# Nanobody design against a Micrococcaceae 3-hydroxyacyl-[acyl-carrier-protein] dehydratase

Target dehydratase: MSTTLQAGDILSRLPHRHPMVLLDRVEDLNYGKSATGIKNITISDPVLQGHFPNNPVYPGVYMIEASAQLCGLLLGSPAGEDGPVLGYLASVRKFKFVTPVHPGDVLNIQARAGVSHANLADFSVDIKVSGKIVASGSLALARIDPDPST

Starting nanobody, numbered sequentially along the chain: QVQLVESGGGLVQAGGSLRLSCAVSGRTSSVYAVGWFRQAPGKEREFVATIRWSGGRTLYADSVKGRFTISRDTAKNMVFLQMNSLKIEDTALYYCAVLTNVLAPDRRDEKNYDYWGQGTQVTVSS

Backbone model:
């Protein structure tokens, strides 16, 4: 089933909050299969004050984190009744950053689920700006449930 | 390959209690969740309860909430269904099932479960 998540929907399904929540919108969400994440890169983003003064470039590691948050939403359920998705980024493989990303760019993050095994799932990710690849790679998430005894 | 063997079924009076067990063997490292489903004669199989292997988060069908408790013992690879305040309409063949895929969108949907036991009969009499 495909769906669109607005910012409020993302906040209800992921535990991340400012300054760590990075996705603005999710489109074409097919739970367990694929999704498209939207992130607007604005000059007002605090990371651009330090990365870099007089040459704002969106950090590659933030693109990985945004991708991981999008992949985390693929582990959820349509109604959200199985609880919020809490997961660890278990691995990052073959991430490449092809073109710098600047303020004014809109990231189109395309995630596709790969193999899974128990609580671990692999994902492939392509990130585009204006239809052109700016980054790509693979990552794995491990879904973690809160321990009911704590 | 995961194998499942249910036990603990039987005949019980309405208002009584029964505890079902499910022994999970084989490639148990692939287990993400274990569920109980049931099928009464002439009816479609329906969801009863499910538990995630890691962390133990549970979900229940509305018809059994407050009466049934699912639990697991990861050291023994066992899953249990404690059924209290049994009703005649709980009469069914009870199956345990294993879900191996964290990407499955709904743990209540039997179509997401990969391995199934042969079932154990529960009969509730008046």
């Amino acid at each position: 089933m495909s769906t669109t998540l607005q910012a409020g929907d993302i906040l209800s399904r992921l535990p991340h909050r400012h300054p760590m929540v990075l996705l603005d919108r999710v489109e074409d969400l097919n739970y367990g299969k694929s999704a498209t994440g939207i992130k607007n890169i604005t000059i007002s983003d605090p990371v651009l004050q330090g990365h870099f003064p007089n040459n704002p470039v969106y950090p590659g590691v933030y693109m990985i984190e945004a991708s991981a948050q999008l992949c985390g939403l693929l582990l959820g359920s349509p109604a959200g009744e199985d609880g919020p998705v809490l997961g660890y980024l278990a691995s990052v493989r073959k991430f490449k950053f092809v073109t710098p990303v600047h303020p004014g760019d809109v990231l189109n993050i395309q995630a596709r689920a790969g193999v899974s095994h128990a609580n671990l799932a692999d994902f492939s990710v392509d990130i585009k700006v204006s239809g052109k690849i700016v980054a790509s790679g693979s990552l794995a998430l491990a879904r973690i449930d809160p321990d009911p005894s704590t | 390959q995961v194998q499942l063997v249910e036990s603990g079924g039987g005949l019980v009076q309405a208002g009584g209690s029964l505890r079902l067990s499910c022994a999970v063997s084989g490639r148990t490292s692939s287990v993400y969740a274990v569920g109980w489903f049931r099928q009464a004669p002439g009816k479609e199989r329906e969801f009863v309860a499910t538990i995630r292997w890691s962390g133990g988060r549970t979900l229940y069908a509305d018809s059994v909430k407050g009466r049934f408790t699912i639990s697991r013992d990861t050291a023994k690879n066992m899953v249990f269904l404690q059924m209290n305040s049994l009703k005649i309409e709980d009469t069914a063949l009870y199956y345990c099932a294993v879900l191996t895929n964290v990407l499955a969108p709904d743990r209540r949907d039997e179509k997401n479960y990969d391995y199934w036991g042969q079932g154990t009969q529960v009969t509730v009499s008046s």

All structures and binding effects described here were computed, and none were measured.

## 1. S54V

S54V was predicted to strengthen binding. In CDR2, serine had only grazed the target's D145, whereas valine also brushed N119 and I144. Its branched, nonpolar side chain may have suited the neighboring isoleucine, though these contacts were light. Elsewhere, the binder's R52 settled against target R143, and its L103 lost contact with target L75. This became the working design.

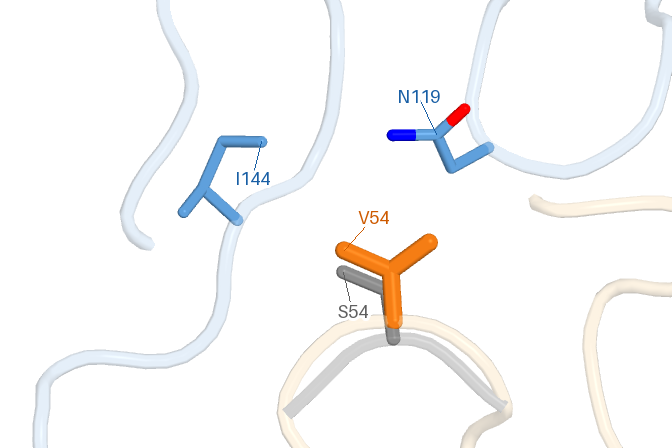
S54V beside target N119 and I144, with the old side chain in gray, the new one in orange and target residues in blue. Only one of the repeated predictions is pictured each time, with dashes for its possible hydrogen bonds; the text goes by what most predictions agree on, which may be fewer bonds.

## 2. S29F, R52N, L103F, P105K

Together, S29F, R52N, L103F and P105K ranked far lower, and the complex could not be modelled reliably. The binder's R52 had formed salt bridges with target D82 and D145, which asparagine cannot do. Its L103 had filled a largely nonpolar patch formed by target G32, A113, S116, A121 and F123, while S29 and P105 had made only glancing contacts. No single change could be blamed, and none was kept.

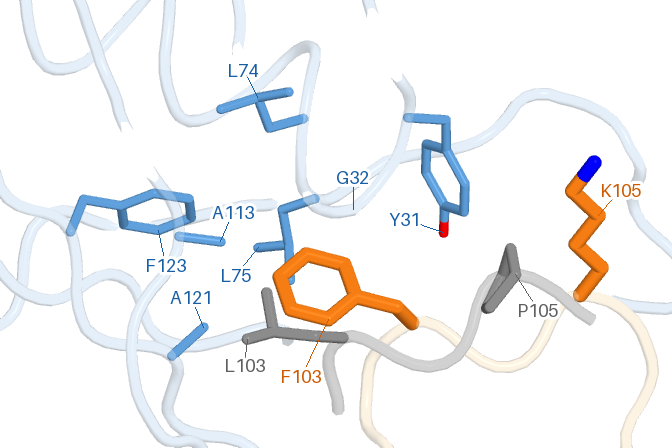
L103F and P105K with target Y31, G32, L74, L75, A113, A121 and F123.

## 3. V54S, N112E

Pairing V54S with N112E was expected to hurt badly, and the candidate was dropped without yielding a dependable binding geometry. Serine removed the valine that had brushed target N119, I144 and D145, but the starting nanobody had docked with serine there. That cast suspicion on N112E or the combination. Since N112 in CDR3 had no lasting contact with the target, the contacts did not explain the drop.

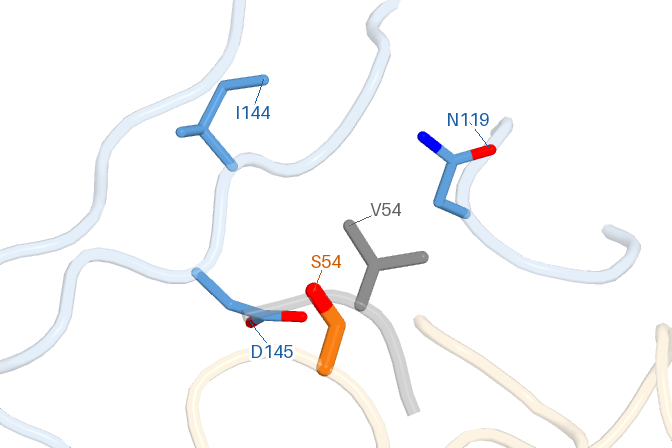
V54S near target N119, I144 and D145.

## 4. S30A

S30A left predicted binding about the same. Both serine and alanine at this CDR1 position only skimmed target H117 and A118, so the hydroxyl apparently contributed little. The working design kept serine.

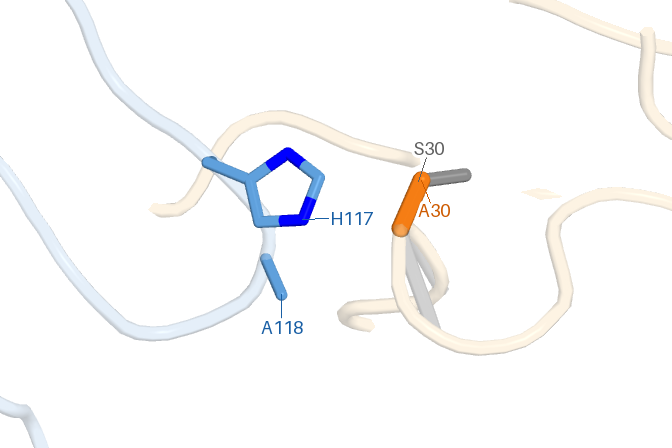
S30A next to target H117 and A118.

## 5. S29D, R107K

The candidate with S29D and R107K was predicted to bind more tightly. In CDR1, aspartate turned a faint contact into a hydrogen bond with target H117, a natural partner for a carboxylate. In CDR3, lysine lost the arginine's salt bridge to target D82 and sat near the positively charged R143, which looked unhelpful in itself.

The binder's Y32 also gained hydrogen bonds to target R143 and D145, and its G55 formed a backbone hydrogen bond with D147. Meanwhile, binder R52 eased away from R143, and R57 and L59 stopped resting against D82. The new bonds plausibly outweighed the losses, but neither change could be credited alone. Both entered the working design.

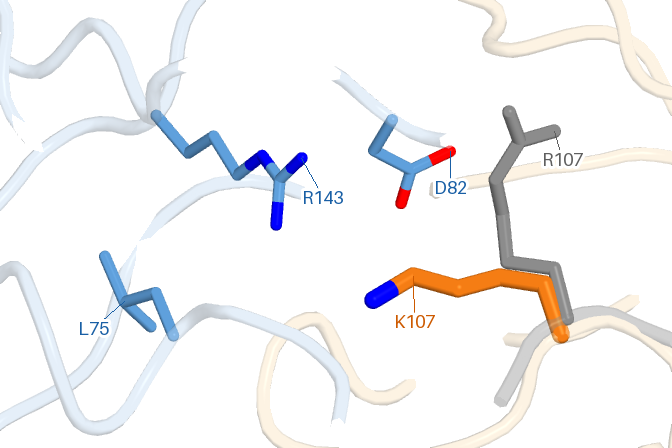
R107K with target L75, D82 and R143.

## 6. R108K

With R108K, the design ranked about level. Lysine preserved this CDR3 position's salt bridge to target E81, suggesting that either positive side chain would serve. The binder's Y32 lost its hydrogen bond to target R143 at no evident cost. Arginine stayed.

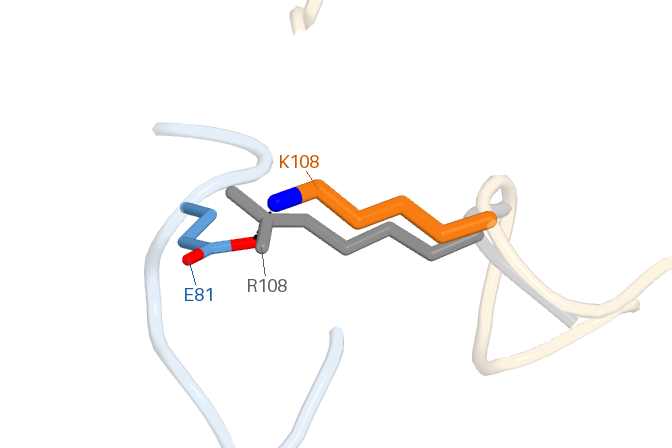
R108K beside target E81.

## 7. S30D, V54S, G55A, V102I

The combination of S30D, V54S, G55A and V102I was computed to be strongly unfavorable, leaving the nanobody's placement uncertain. The binder's V102 had nestled among target L75, N119, A121 and R143 while its backbone bonded to A118, so isoleucine may have been too large. Alanine could also have constrained the CDR2 turn, where G55 had bonded to target D147. Positions 30 and 54 had touched the target only lightly. These causes could not be separated, and the set was discarded.

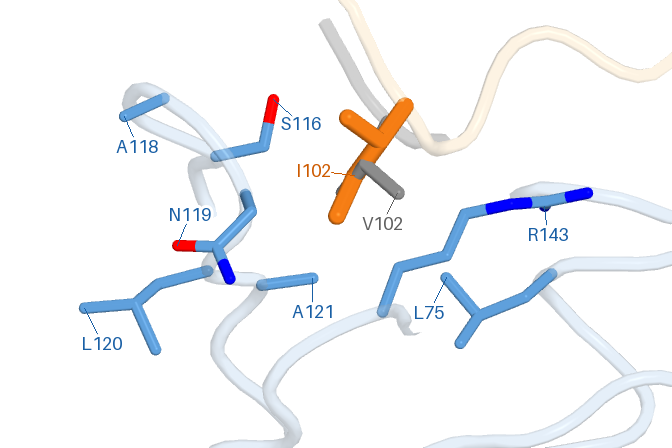
V102I among target L75, S116, A118, N119, L120, A121 and R143.

## 8. S30A, P105K

S30A with P105K was predicted to weaken binding sharply, and no trustworthy complex emerged. S30A had been neutral on an earlier background, which pointed toward P105K in this particular setting. Proline had only skirted target Y31, G76, S77 and P78, so lost contacts explained little, although removing its ring might have loosened CDR3. The working design was unchanged.

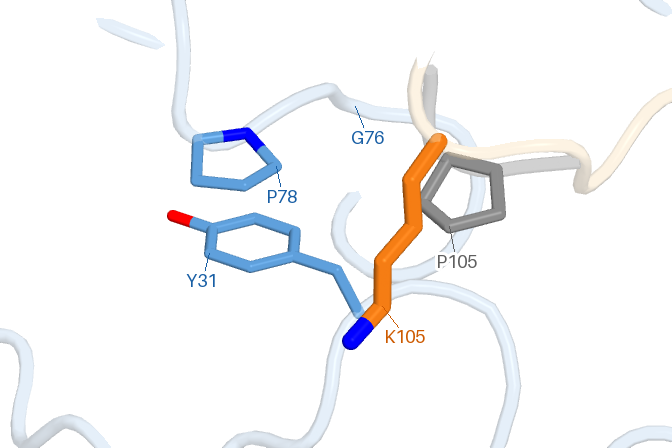
P105K near target Y31, G76 and P78.

## 9. S30R, R57D, L103Y, K107I

A candidate carrying S30R, R57D, L103Y and K107I ranked much lower, with no reliable docking. In CDR2, R57 had hydrogen-bonded to the backbones of target D82 and P146 and lain against D145, so aspartate would bring negative charge to an acidic area. Tyrosine added bulk and a hydroxyl where binder L103 had met a mostly nonpolar patch. The other changes put a large cation by target H117 and removed one near R143. Individual effects were unresolved, and nothing was retained.

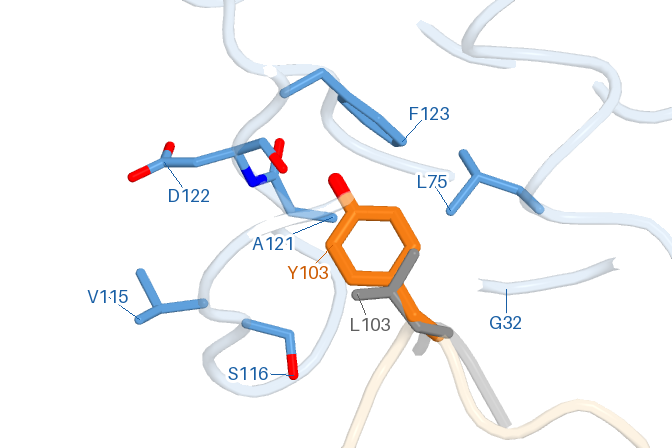
L103Y overlaid on the earlier design's pose, with target G32, L75, V115, S116, A121, D122 and F123.

## 10. L103F, P105A

L103F plus P105A was expected to hurt binding. Phenylalanine touched the same target residues as leucine, and A105 gained a backbone hydrogen bond to target S77. Binder V54 and R57 also drew closer to target N119 and D82, respectively.

However, binder T100 and V102 lost their backbone hydrogen bonds to target A118, and D29 lost its bond to H117. The larger ring may have nudged CDR3 off that strand, though the alanine could have contributed. The pair was set aside.

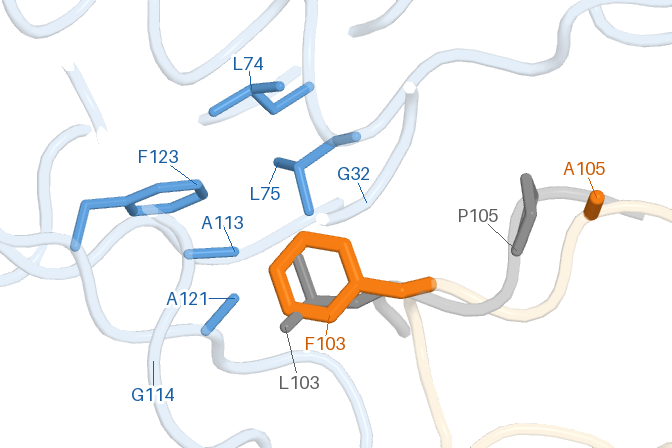
L103F and P105A with target G32, L74, L75, A113, G114, A121 and F123.

## 11. V31P, G56L, V102A, L103F

Combining V31P, G56L, V102A and L103F was computed to be highly unfavorable, and the binding mode was left unresolved. The CDR3 changes shrank one closely fitted side chain and enlarged its neighbor. Leucine replaced the flexible G56, whose backbone had bonded to target D145, and proline restricted CDR1 where V31 had grazed target A118. Any of these could have disturbed the fit, and all were rejected.

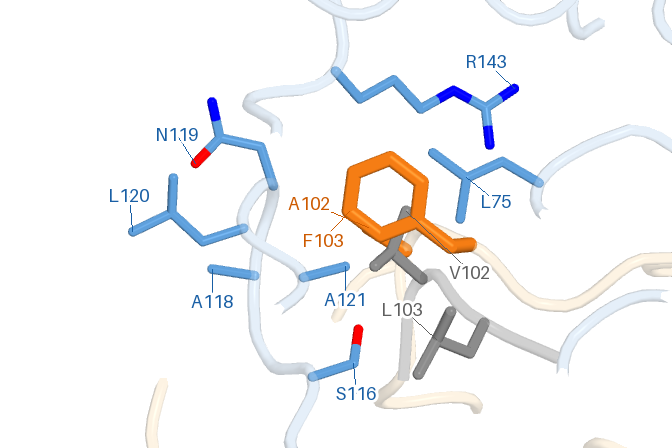
L103F and V102A with target L75, S116, A118, N119, L120, A121 and R143.

## 12. D29Q, T100Q

With D29Q and T100Q, the nanobody was predicted to bind more weakly. Q29 lacked the aspartate's hydrogen bond to target H117. Q100 lost the threonine's backbone bond to target A118, as did binder V102, while P105 gained contact with target P78. As in candidate 10, a lower ranking accompanied lost bonds to H117 and A118, suggesting that this stretch anchored the binder. Neither glutamine was kept.

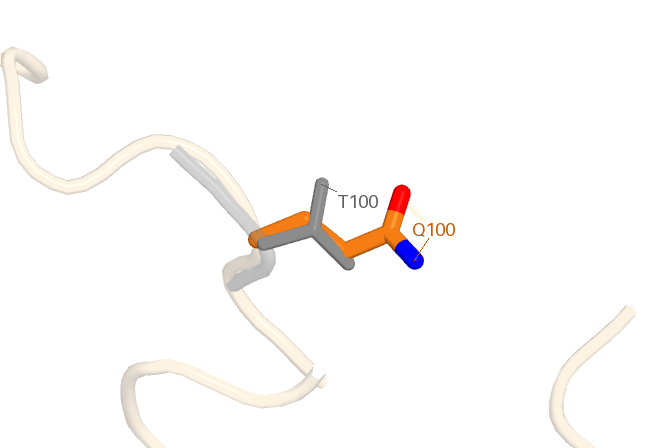
T100Q, with no target residue close enough to be drawn.

## 13. S30A, R52F, P105K, D106Y

S30A, R52F, P105K and D106Y were together predicted to strengthen binding. K105 lay against target Y31 and P78, and its backbone hydrogen-bonded to S77. Y106 also rested on P78, whereas the aspartate had made no lasting contact. F52 stayed against target D145, giving up the salt bridge to D82 but removing a positive charge near R143. A30 remained peripheral. Binder R57 lost its bond to target P146, and L103 its contact with L75.

S30A and P105K had fared badly as a pair in candidate 8, so F52, Y106 or both apparently changed their effect, perhaps by helping CDR3 settle on the target's loop around P78. All four joined the working design.

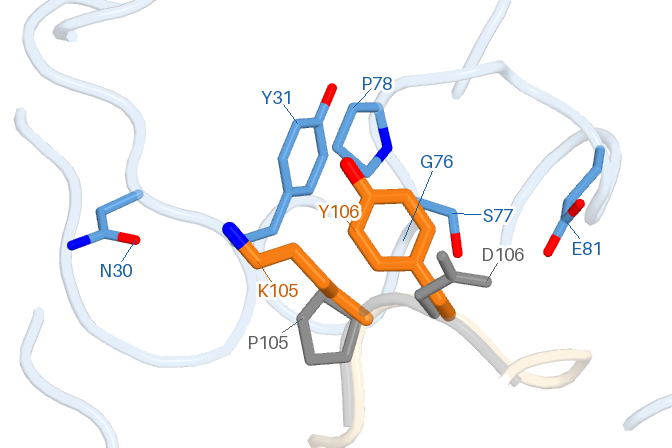
P105K and D106Y with target N30, Y31, G76, S77, P78 and E81.

## 14. D114N

D114N was computed to be essentially neutral. Neither residue at this CDR3 position engaged the target consistently, so removing the charge probably mattered little. Aspartate was retained.

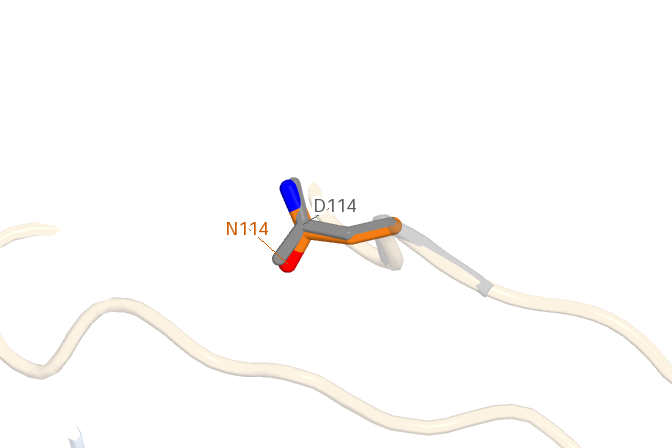
D114N, with no target residue near enough to be shown.

## 15. R27M, D114N

R27M with D114N made little difference to predicted binding. In CDR1, methionine lost the arginine's slight touch on target H117, and N114 stayed clear of the target. The binder's D29 lost its hydrogen bond to H117, and K107 lost a salt bridge to D82 that it had formed in the working design. Neither contact therefore seemed indispensable. The changes were not adopted.

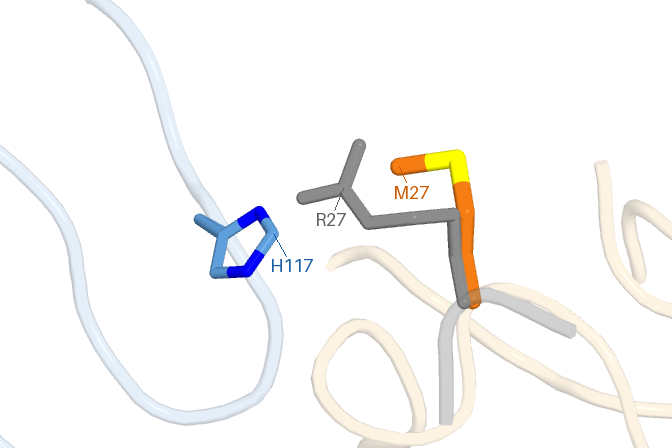
R27M near target H117.

## The final design and what the target wants

Candidate 13 was the best overall, carrying S29D, S30A, R52F, S54V, P105K, D106Y and R107K. It ranked far higher than the starting nanobody, with moderate confidence in its predicted interface.

Final nanobody: QVQLVESGGGLVQAGGSLRLSCAVSGRTDAVYAVGWFRQAPGKEREFVATIFWVGGRTLYADSVKGRFTISRDTAKNMVFLQMNSLKIEDTALYYCAVLTNVLAKYKRDEKNYDYWGQGTQVTVSS

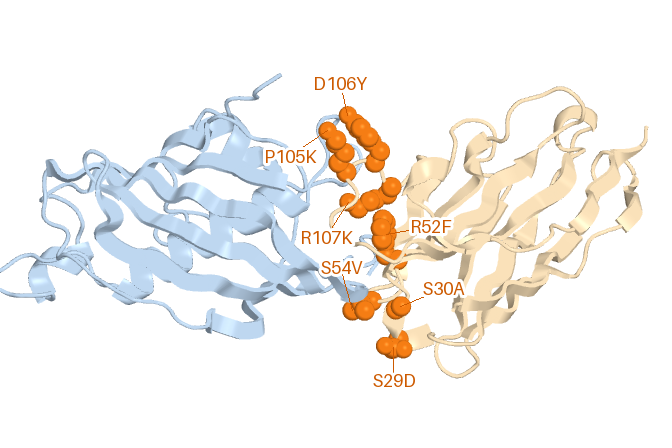
The final complex, with the target in pale blue, the binder in pale orange and side chains that differ from the start as orange spheres.

The predictions favored a CDR3 held against the target's S116 to A121 stretch. Binder T100 and V102 made backbone hydrogen bonds to A118, N101 bonded to S116, and the aliphatic V102 and L103 filled the surface around A121 and F123. A long side chain at 105 together with an aromatic at 106 covered target P78 in the best combination, while either arginine or lysine at 108 suited E81.

In CDR2, the predictions favored valine at 54 beside target I144 and accepted phenylalanine at 52. Glycines 55 and 56 bonded to the backbone of D147 and D145, and R57 complemented the acidic D82 and D145. In CDR1, Y32 supplied hydrogen bonds to target R143 and D145, and D29 offered a possibly helpful one to H117.

The predictions argued against loosening the backbone pairing with target A118. Aromatics at binder position 103, resizing V102, replacing the CDR2 glycines and making position 57 acidic also appeared only in lower-ranked candidates, though always alongside other changes.